Engineer: The target is adenosine deaminase from Vibrio, possibly just one domain of it: MKKVISVLFGLALLAGCENNQEPITLSAEKGDVTYLLSVNATNASITIGKNTETLTVKAYDSNEILLEDKDGNALNFKQQPSLSNWLCDLCVNHGLPVTWK

The starting nanobody, numbered sequentially like the target, is: EVQLVESGGGLVQAGGSLRLSCAASGSISDLSVMRWYRQAPGKQRELVASITSEGYIYYVDSVKGRFTISRDNAENTLYLQMNSLKPEDTAVYYCWDGIFGVPDYDYWGQGTQVTVSS

Predicted complex (target, then binder):
Amino acid sequence: MKKVISVLFGLALLAGCENNQEPITLSAEKGDVTYLLSVNATNASITIGKNTETLTVKAYDSNEILLEDKDGNALNFKQQPSLSNWLCDLCVNHGLPVTWK
Amino acid sequence: EVQLVESGGGLVQAGGSLRLSCAASGSISDLSVMRWYRQAPGKQRELVASITSEGYIYYVDSVKGRFTISRDNAENTLYLQMNSLKPEDTAVYYCWDGIFGVPDYDYWGQGTQVTVSS
Repeated sequence: MKKVISVLFGLALLAGCENNQEPITLSAEKGDVTYLLSVNATNASITIGKNTETLTVKAYDSNEILLEDKDGNALNFKQQPSLSNWLCDLCVNHGLPVTWK
Repeated sequence: EVQLVESGGGLVQAGGSLRLSCAASGSISDLSVMRWYRQAPGKQRELVASITSEGYIYYVDSVKGRFTISRDNAENTLYLQMNSLKPEDTAVYYCWDGIFGVPDYDYWGQGTQVTVSS
């Protein structure tokens, strides 16, 4: 009984292996400029050279991320089926690339 | 160091057309987006249309099919052709030039009034 309970607590500790707070990193390029998105369920930012803009996370799951900029304008990232890349068609409103990897 | 000056606003009957111009002075960045915003009385400023230096275009749903954004890189001028105007298009229209994530690159014009009578 005592050792079985310890195994169950060990399984509960394996639930912590979900890499709490580790962000997804996506990148895109447009000309000579590299864009980096860092995002998890609570935090998001885009980095362009030495400049970083913080974004609000509105929705976050395994294949869809919805963000807002400081003015309330949306960015919609959707992961392509059977591919690792992501598409953000609203990114054109910000001068950002559509395809991210 | 970018100055934006709008013109072409005025009073027009519903169903009519207007063409707005935004003359830019200074160097427009290849990374920037140029936009038209509008602000109706008692409302927050809202996006109308965007165009990148590469020619990618976005419209909000309420103006799609009626408004056309364009830019003339040789004349450094942004345009908004507004057709089939409605009273709800009444607003001050602003030209904007900005770069995402670069807060020091954020330029606004003074605005031009568009009034659409019913």

Every complex discussed here is a computed model, and every binding outcome is a prediction rather than a measurement.

The first mutant carries F100H in the binder's CDR3. What does Phe100 touch, and how does histidine fare?

Analyst: The starting design has no reliable pose, so Phe100 has no contacts to assign. The mutant ranks lower, and the start remains the reference. Its pose is also uncertain, so contacts cannot explain the drop.

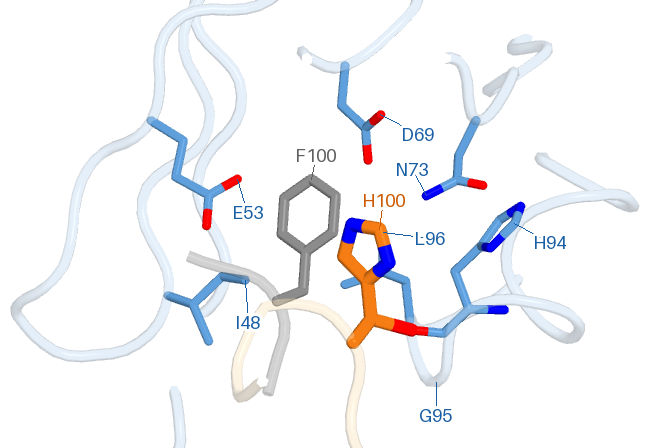
F100H is shown near target Ile48, Asp69, His94 and Leu96, with the old side chain gray, the new one orange and target residues blue. Here and below, any dashes link polar atoms that lie close in one sampled model; the description keeps to bonds found in a majority of the models.

Engineer: What about F100D, which puts a negative charge there?

Analyst: It is predicted to bind worse, so the reference is unchanged. Again no dependable pose emerges to suggest why.

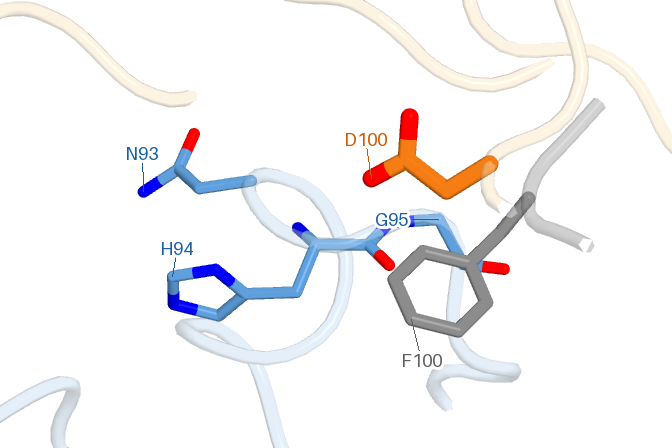
F100D is shown near target Asn93, His94 and Gly95, with the old binder laid onto the new pose.

Engineer: And F100Y, which adds a hydroxyl to the ring?

Analyst: That ranks higher and becomes the reference. There is now a defined pose, with Tyr100 lying against target Ile48, Asp69, His94 and Leu96 and hydrogen bonding to Asp69. The ring probably fills a partly hydrophobic site while the hydroxyl fixes its position, through a bond phenylalanine cannot make.

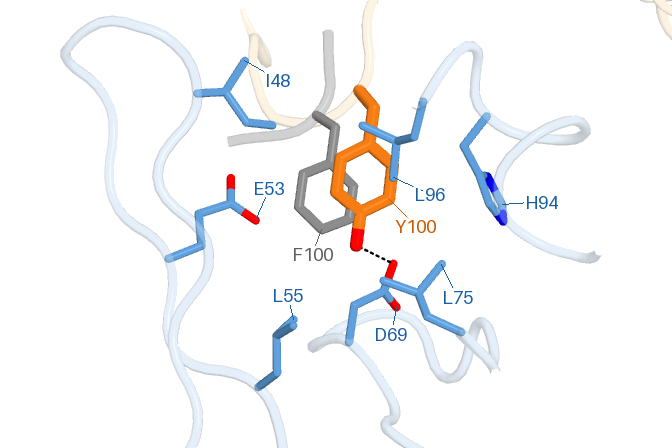
F100Y is shown among target Ile48, Asp69, Leu75, His94 and Leu96.

Engineer: How do D30S and L31I in CDR1 fare together with Y58F in CDR2?

Analyst: Binder Asp30 has no lasting contact, Leu31 rests on target Val33, and Tyr58 on target Asn93. Predicted binding is stronger, and all three substitutions carry forward. Ser30 stays unengaged, Ile31 reaches target Lys30 as well as Val33, and Phe58 only grazes Asn93. Isoleucine's branching may fit that patch better, but no substitution can be credited alone.

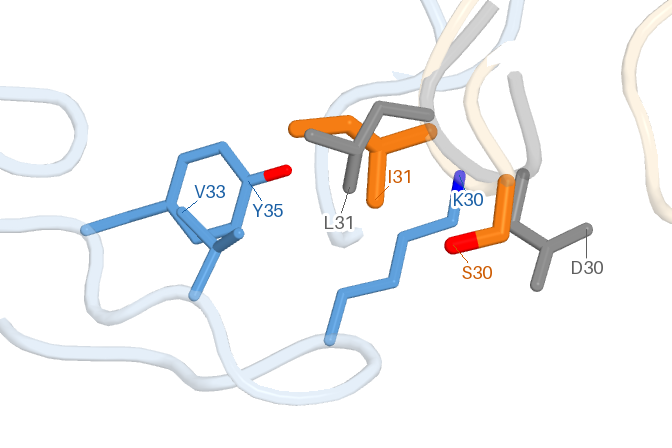
L31I and D30S are shown with target Lys30, Val33 and Tyr35.

Engineer: R35D reverses a charge in CDR1. What happens?

Analyst: Binder Arg35 hydrogen bonds to the backbone of target Asn93. The mutant ranks far lower, so arginine stays. No reliable pose remains, perhaps because aspartate is too short to reach and cannot donate a hydrogen bond to a backbone carbonyl.

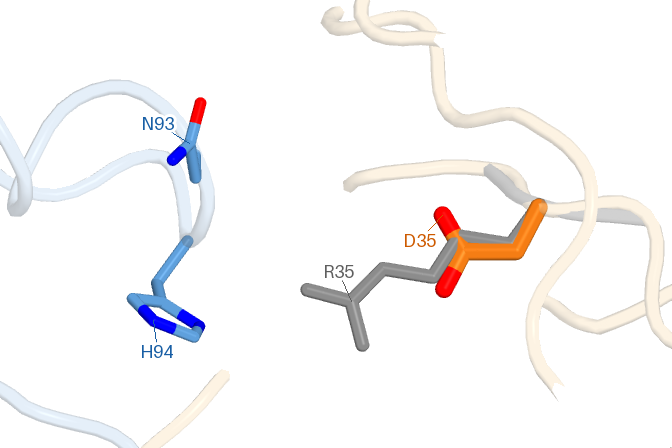
R35D is shown near target Asn93 and His94, with the mutant laid onto the earlier design's pose.

Engineer: What comes of pairing Y56W in CDR2 with G101D in CDR3?

Analyst: Tyr56 sits against target Val92, while Gly101 brushes target Ile48, Asn51 and Glu53. The pair is predicted to impair binding greatly and is dropped. The binder's placement becomes uncertain. Aspartate may be repelled by Glu53, or tryptophan may be too bulky, and the two effects cannot be separated.

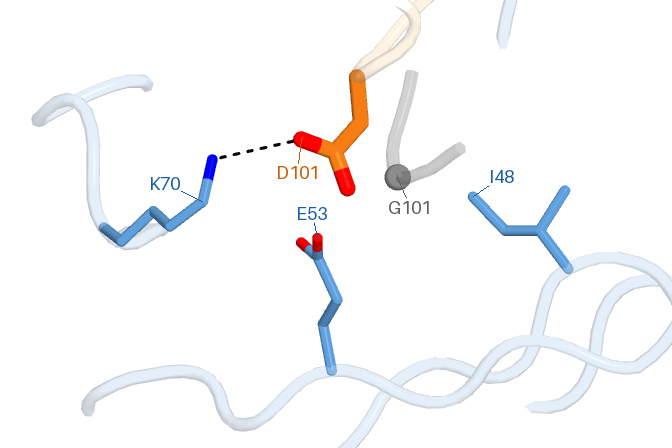
G101D is shown with target Ile48, Glu53 and Lys70.

Engineer: And I31D with V33I, both in CDR1?

Analyst: Binder Ile31 contacts target Lys30 and Val33, and the binder's own Val33 meets target His94. Predicted binding is much weaker, so neither is kept. The model settles on no clear pose. A charge on a nonpolar contact or crowding beside His94 could each be responsible.

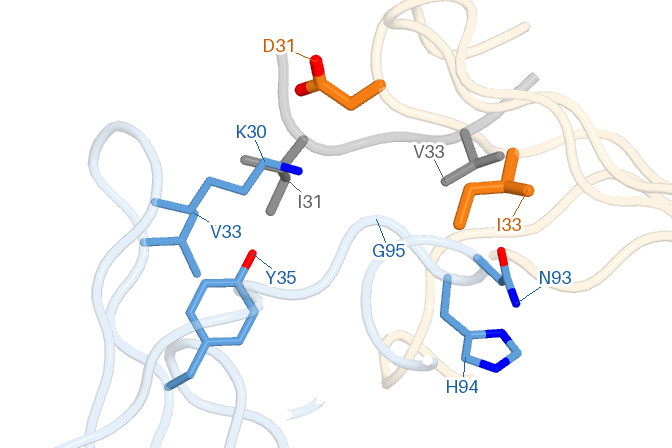
V33I and I31D are shown with target Lys30, Val33, Tyr35 and His94.

Engineer: What does Y56M do by itself?

Analyst: It replaces the ring resting on target Val92. The mutant ranks lower, and the reference holds. Met56 still contacts Val92, and binder Phe58 even gains packing against target Asn93, so the contacts do not explain the loss. A flexible chain may cover Val92 less well than a flat ring.

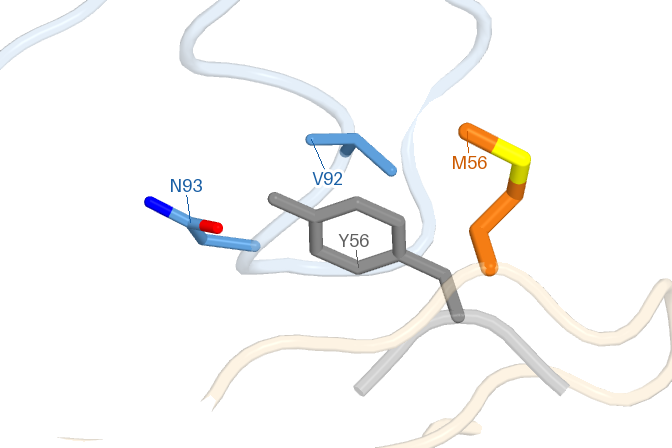
Y56M is shown beside target Val92 and Asn93.

Engineer: How about Y56H combined with G101L?

Analyst: The reference still has Tyr56 on target Val92 and Gly101 skimming target Ile48, Asn51 and Glu53. This mutant is predicted to bind better and takes over as the reference. His56 keeps Val92 and adds a hydrogen bond to target Asn93. Leu101 lies against Glu53 and binder Val102 gains Ile48, although Arg35 loses its bond to the Asn93 backbone. The new bond, the fuller CDR3 packing or both may account for the gain.

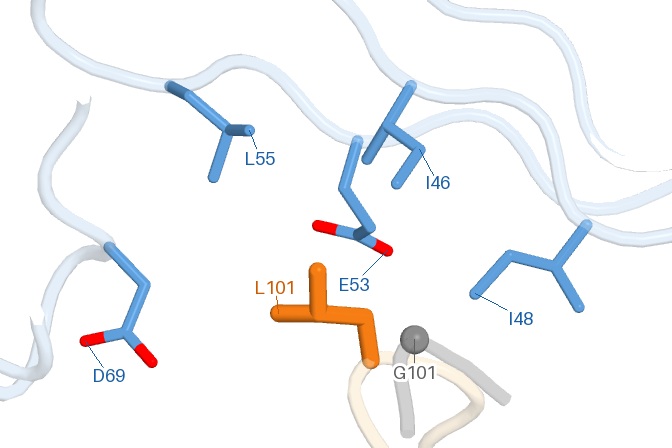
G101L is shown with target Ile48, Glu53, Leu55 and Asp69.

Engineer: I31Y puts an aromatic ring in CDR1. How does it compare?

Analyst: Ile31 is the residue at the target's Lys30 and Val33 patch. The mutant ranks far lower and is set aside. Tyr31 keeps Val33 and hydrogen bonds to the backbone of target Asp32, and Arg35 regains its bond, but binder Val102 loses target Ile48 and Asn51. The larger ring may disturb how CDR3 sits, at a cost the added hydrogen bonds do not repay.

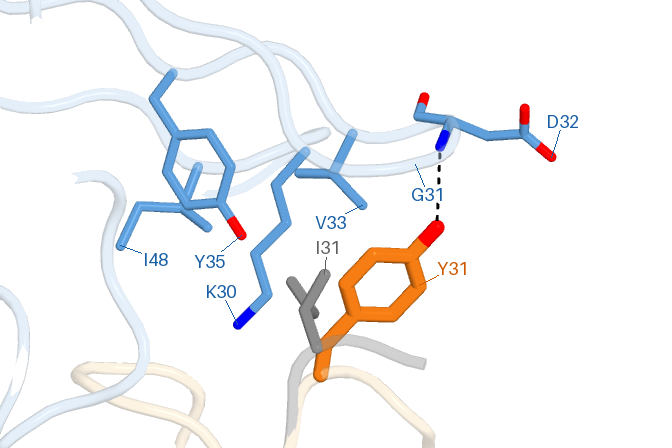
I31Y is shown with target Lys30, Asp32, Val33 and Tyr35.

Engineer: What about V102S in CDR3?

Analyst: Val102 lies against target Ile48 and Asn51. Serine is predicted to improve binding and joins the reference. It makes only glancing contact with Asn51, but Tyr100 gains packing against target Ile46 and Ile48, and Arg35 recovers its bond to the Asn93 backbone. A smaller neighbor probably lets the tyrosine settle more fully into its site.

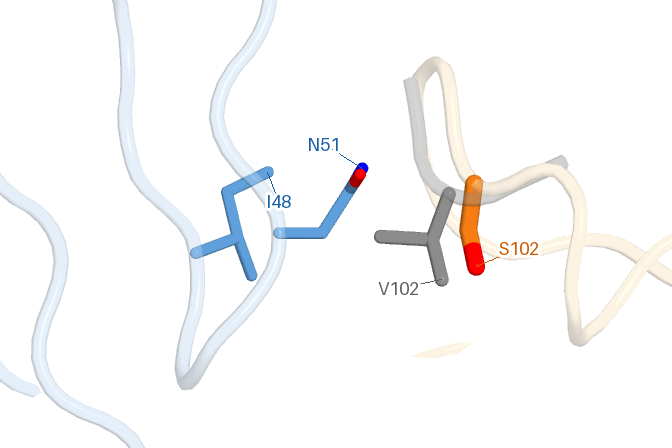
V102S is shown beside target Ile48 and Asn51.

Engineer: How does I31D fare on its own?

Analyst: In this reference Ile31 rests on target Val33. The mutant is predicted to bind much worse, so isoleucine stays. Asp31 finds no stable partner, even with target Lys30 nearby, and Tyr100 loses target Ile46. This suggests that the position needs nonpolar packing more than a complementary charge.

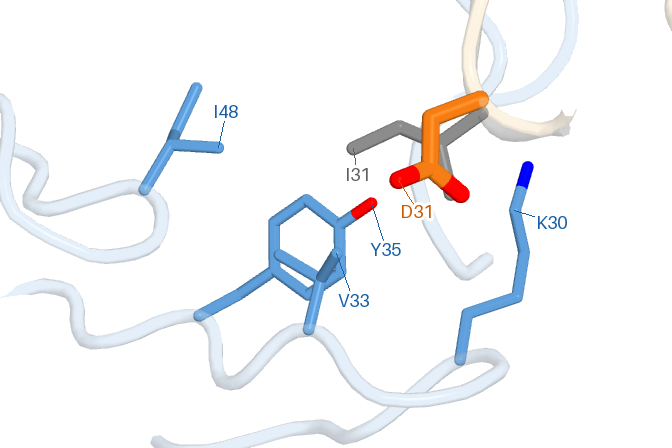
I31D is shown with target Lys30, Val33, Tyr35 and Ile48.

Engineer: And F58L together with L101F?

Analyst: Phe58 now contacts target Asn93. Leu101 lies along target Glu53, Asp69 and Lys70, with a backbone hydrogen bond to target Asn51. The pair ranks far lower and is not kept. Leu58 retains Asn93, and Phe101 keeps that packing and adds target Leu55, but Tyr100 loses Ile46. The bigger ring may nudge the tyrosine out of place, though F58L could contribute.

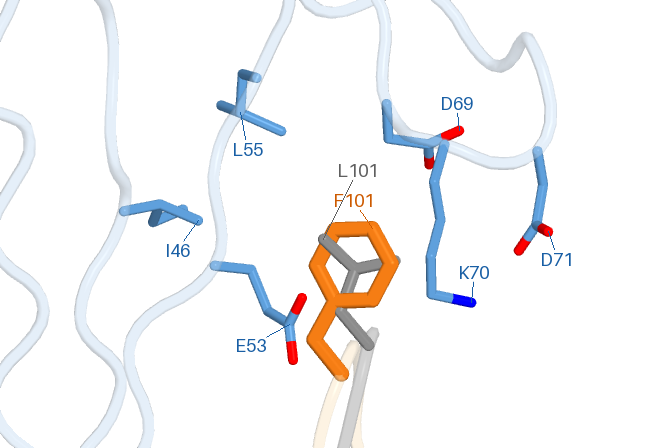
L101F is shown with target Ile46, Glu53, Leu55, Asp69 and Lys70.

Engineer: What happens with F58W and S102Y?

Analyst: Phe58 sits on target Asn93, and Ser102 just reaches target Asn51. Predicted binding is weaker, leaving the reference as it is. Trp58 has no consistent contact, while Tyr102 presses against target Ile48 and Asn51. Valine made those same contacts and ranked below serine, so a small residue seems preferable at 102, but losing Asn93 may also matter.

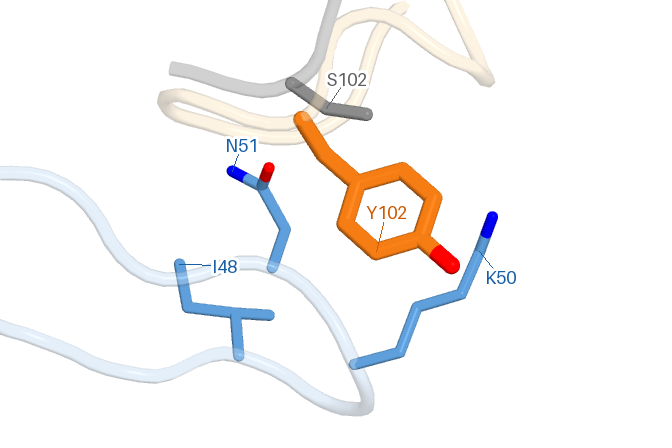
S102Y is shown with target Ile48, Lys50 and Asn51.

Engineer: How about S50T in CDR2 with Y100D?

Analyst: Binder Ser50 grazes target Asn93. Tyr100 nestles among target Ile46, Ile48, Asp69, Leu75, His94 and Leu96, hydrogen bonded to Asp69. The mutant ranks far lower and is discarded. Thr50 still grazes Asn93, but Asp100 holds only His94, with a hydrogen bond. The pose shifts, so that Ser102 bonds to target Asn51, binder Val33 loses His94, and Leu101 loses Glu53 and Lys70. Replacing the ring with an acid near Asp69 is the likelier cause, in line with F100D.

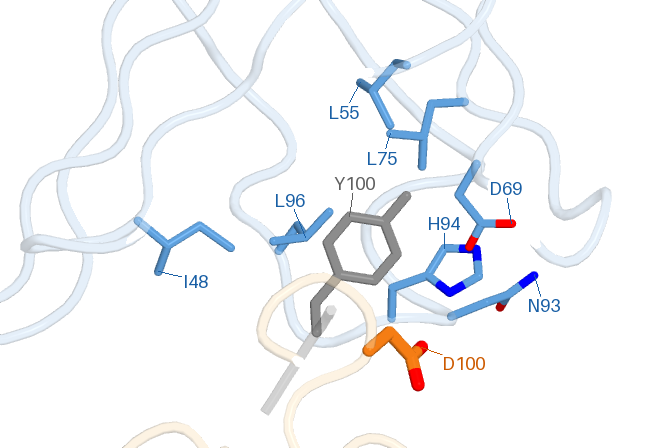
Y100D is shown among target Ile48, Asp69, Leu75, His94 and Leu96.

Engineer: What do S53Y and F58M do in CDR2?

Analyst: Binder Ser53 has no persistent contact, and Phe58 lies against target Asn93. The mutant ranks higher, and both substitutions enter the reference. Tyr53 is likewise unengaged, and Met58 only brushes Asn93, so the contacts offer no explanation for the gain.

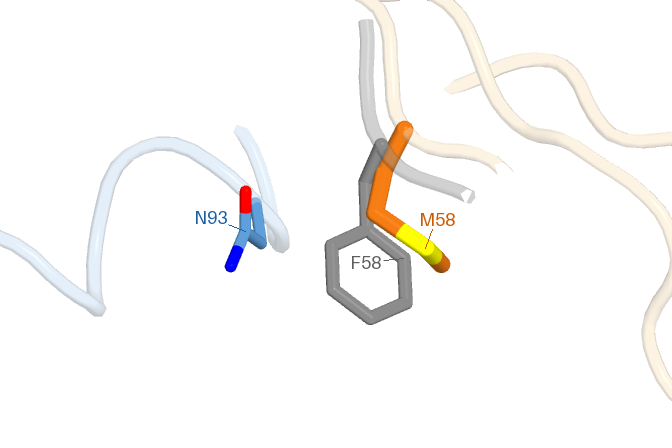
F58M is shown beside target Asn93.

Engineer: And the combination of S50N, E54W and L101P?

Analyst: Ser50 lightly touches target Asn93, Glu54 in CDR2 forms a salt bridge with target Lys30, and Leu101 contacts target Glu53, Asp69 and Lys70. Predicted binding is far weaker, and none is retained. No trustworthy pose remains. Tryptophan cannot form the salt bridge and proline may distort the loop beside Tyr100, but each substitution's share is unknown.

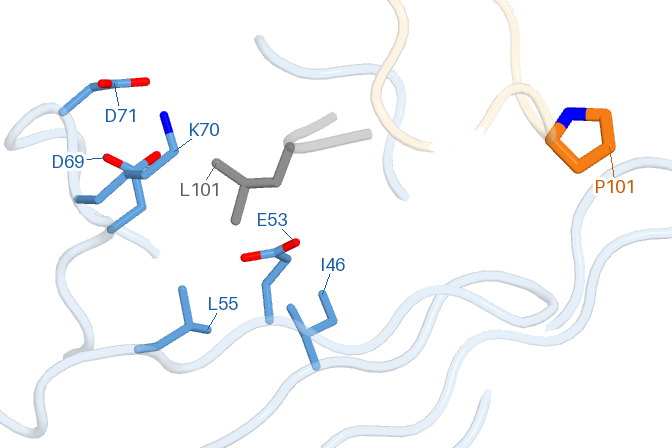
L101P is shown near target Glu53, Asp69 and Lys70, with the mutant laid onto the earlier design's pose.

Engineer: What about two histidines in CDR3, Y100H and S102H?

Analyst: Tyr100 occupies its largely nonpolar site, bonded to target Asp69, and Ser102 skims target Asn51. The pair is predicted to impair binding severely, so the reference stands. The pose is again unresolved. His100 is probably too short and polar to replace tyrosine, which agrees with F100H, and extra bulk at 102 may add to the loss.

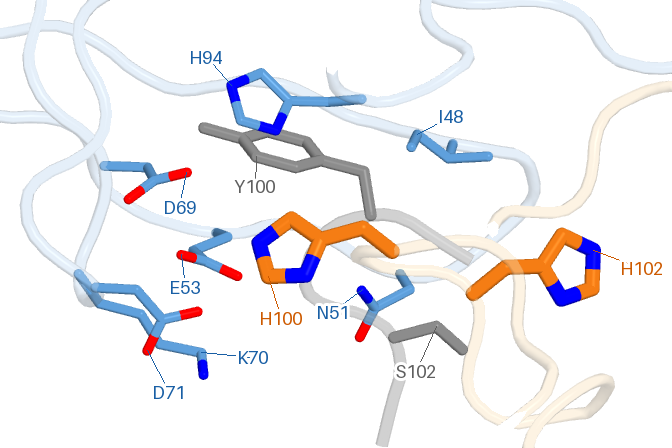
Y100H and S102H are shown with target Ile48, Asn51, Asp69 and His94.

Engineer: How does an aliphatic side chain fare there, in Y100L?

Analyst: It replaces the ring that spans target Ile46, Ile48, Leu75, His94 and Leu96 and bonds to Asp69. The mutant ranks far lower, and tyrosine stays. Leu100 touches only target Asn73 and His94, while Leu101 gains target Ile46 and Leu55 and loses Lys70. Hydrophobicity alone appears insufficient without tyrosine's reach and hydroxyl.

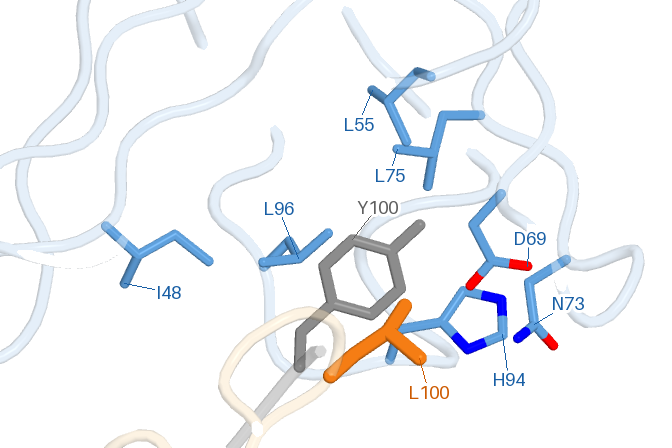
Y100L is shown among target Ile48, Asp69, Asn73, His94 and Leu96.

Engineer: Which design is best overall?

Analyst: The one carrying D30S, L31I, S53Y, Y56H, Y58M, F100Y, G101L and V102S ranks far higher than the start and has a confidently modeled interface. Its sequence is: EVQLVESGGGLVQAGGSLRLSCAASGSISSISVMRWYRQAPGKQRELVASITYEGHIMYVDSVKGRFTISRDNAENTLYLQMNSLKPEDTAVYYCWDGIYLSPDYDYWGQGTQVTVSS

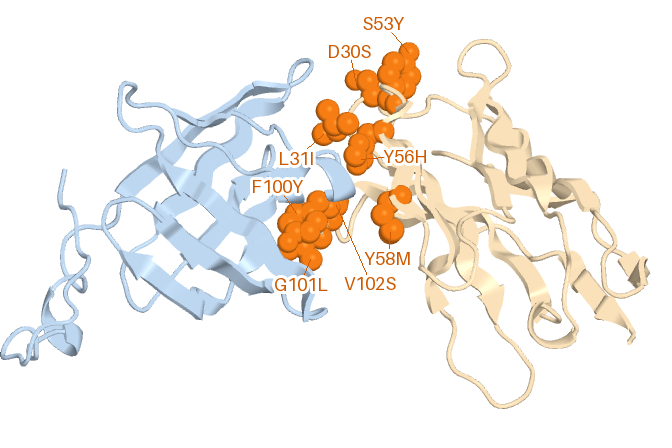
The whole final complex is shown with the target pale blue, the binder pale orange and the side chains that differ from the start as orange spheres.

Engineer: So what does this target want from a binder?

Analyst: Above all, the predictions favor tyrosine at binder position 100, with its ring among target Ile46, Ile48, Leu75, His94 and Leu96 and a hydrogen bond to Asp69. Beside it they favor a small serine at 102. The best design also has leucine at 101, along target Glu53, Asp69 and Lys70, though its benefit is never isolated.

Around that center, the favored interface uses aliphatic CDR1 side chains, with Ile31 on target Lys30 and Val33, and binder Val33 on target His94. CDR2 supplies an acid, Glu54, to pair with Lys30, and a small polar ring, His56, to cover target Val92 and bond to Asn93. Binder Arg35 is strongly preferred to aspartate, even though its hydrogen bond comes and goes.

The predictions disfavor histidine, aspartate or leucine at 100, aspartate or tyrosine at 31, and methionine at 56. Aspartate, phenylalanine or proline at 101 and rings at 102 also look unfavorable, but only in combination with other substitutions. New contacts elsewhere tend not to pay when Tyr100 loses part of its packing.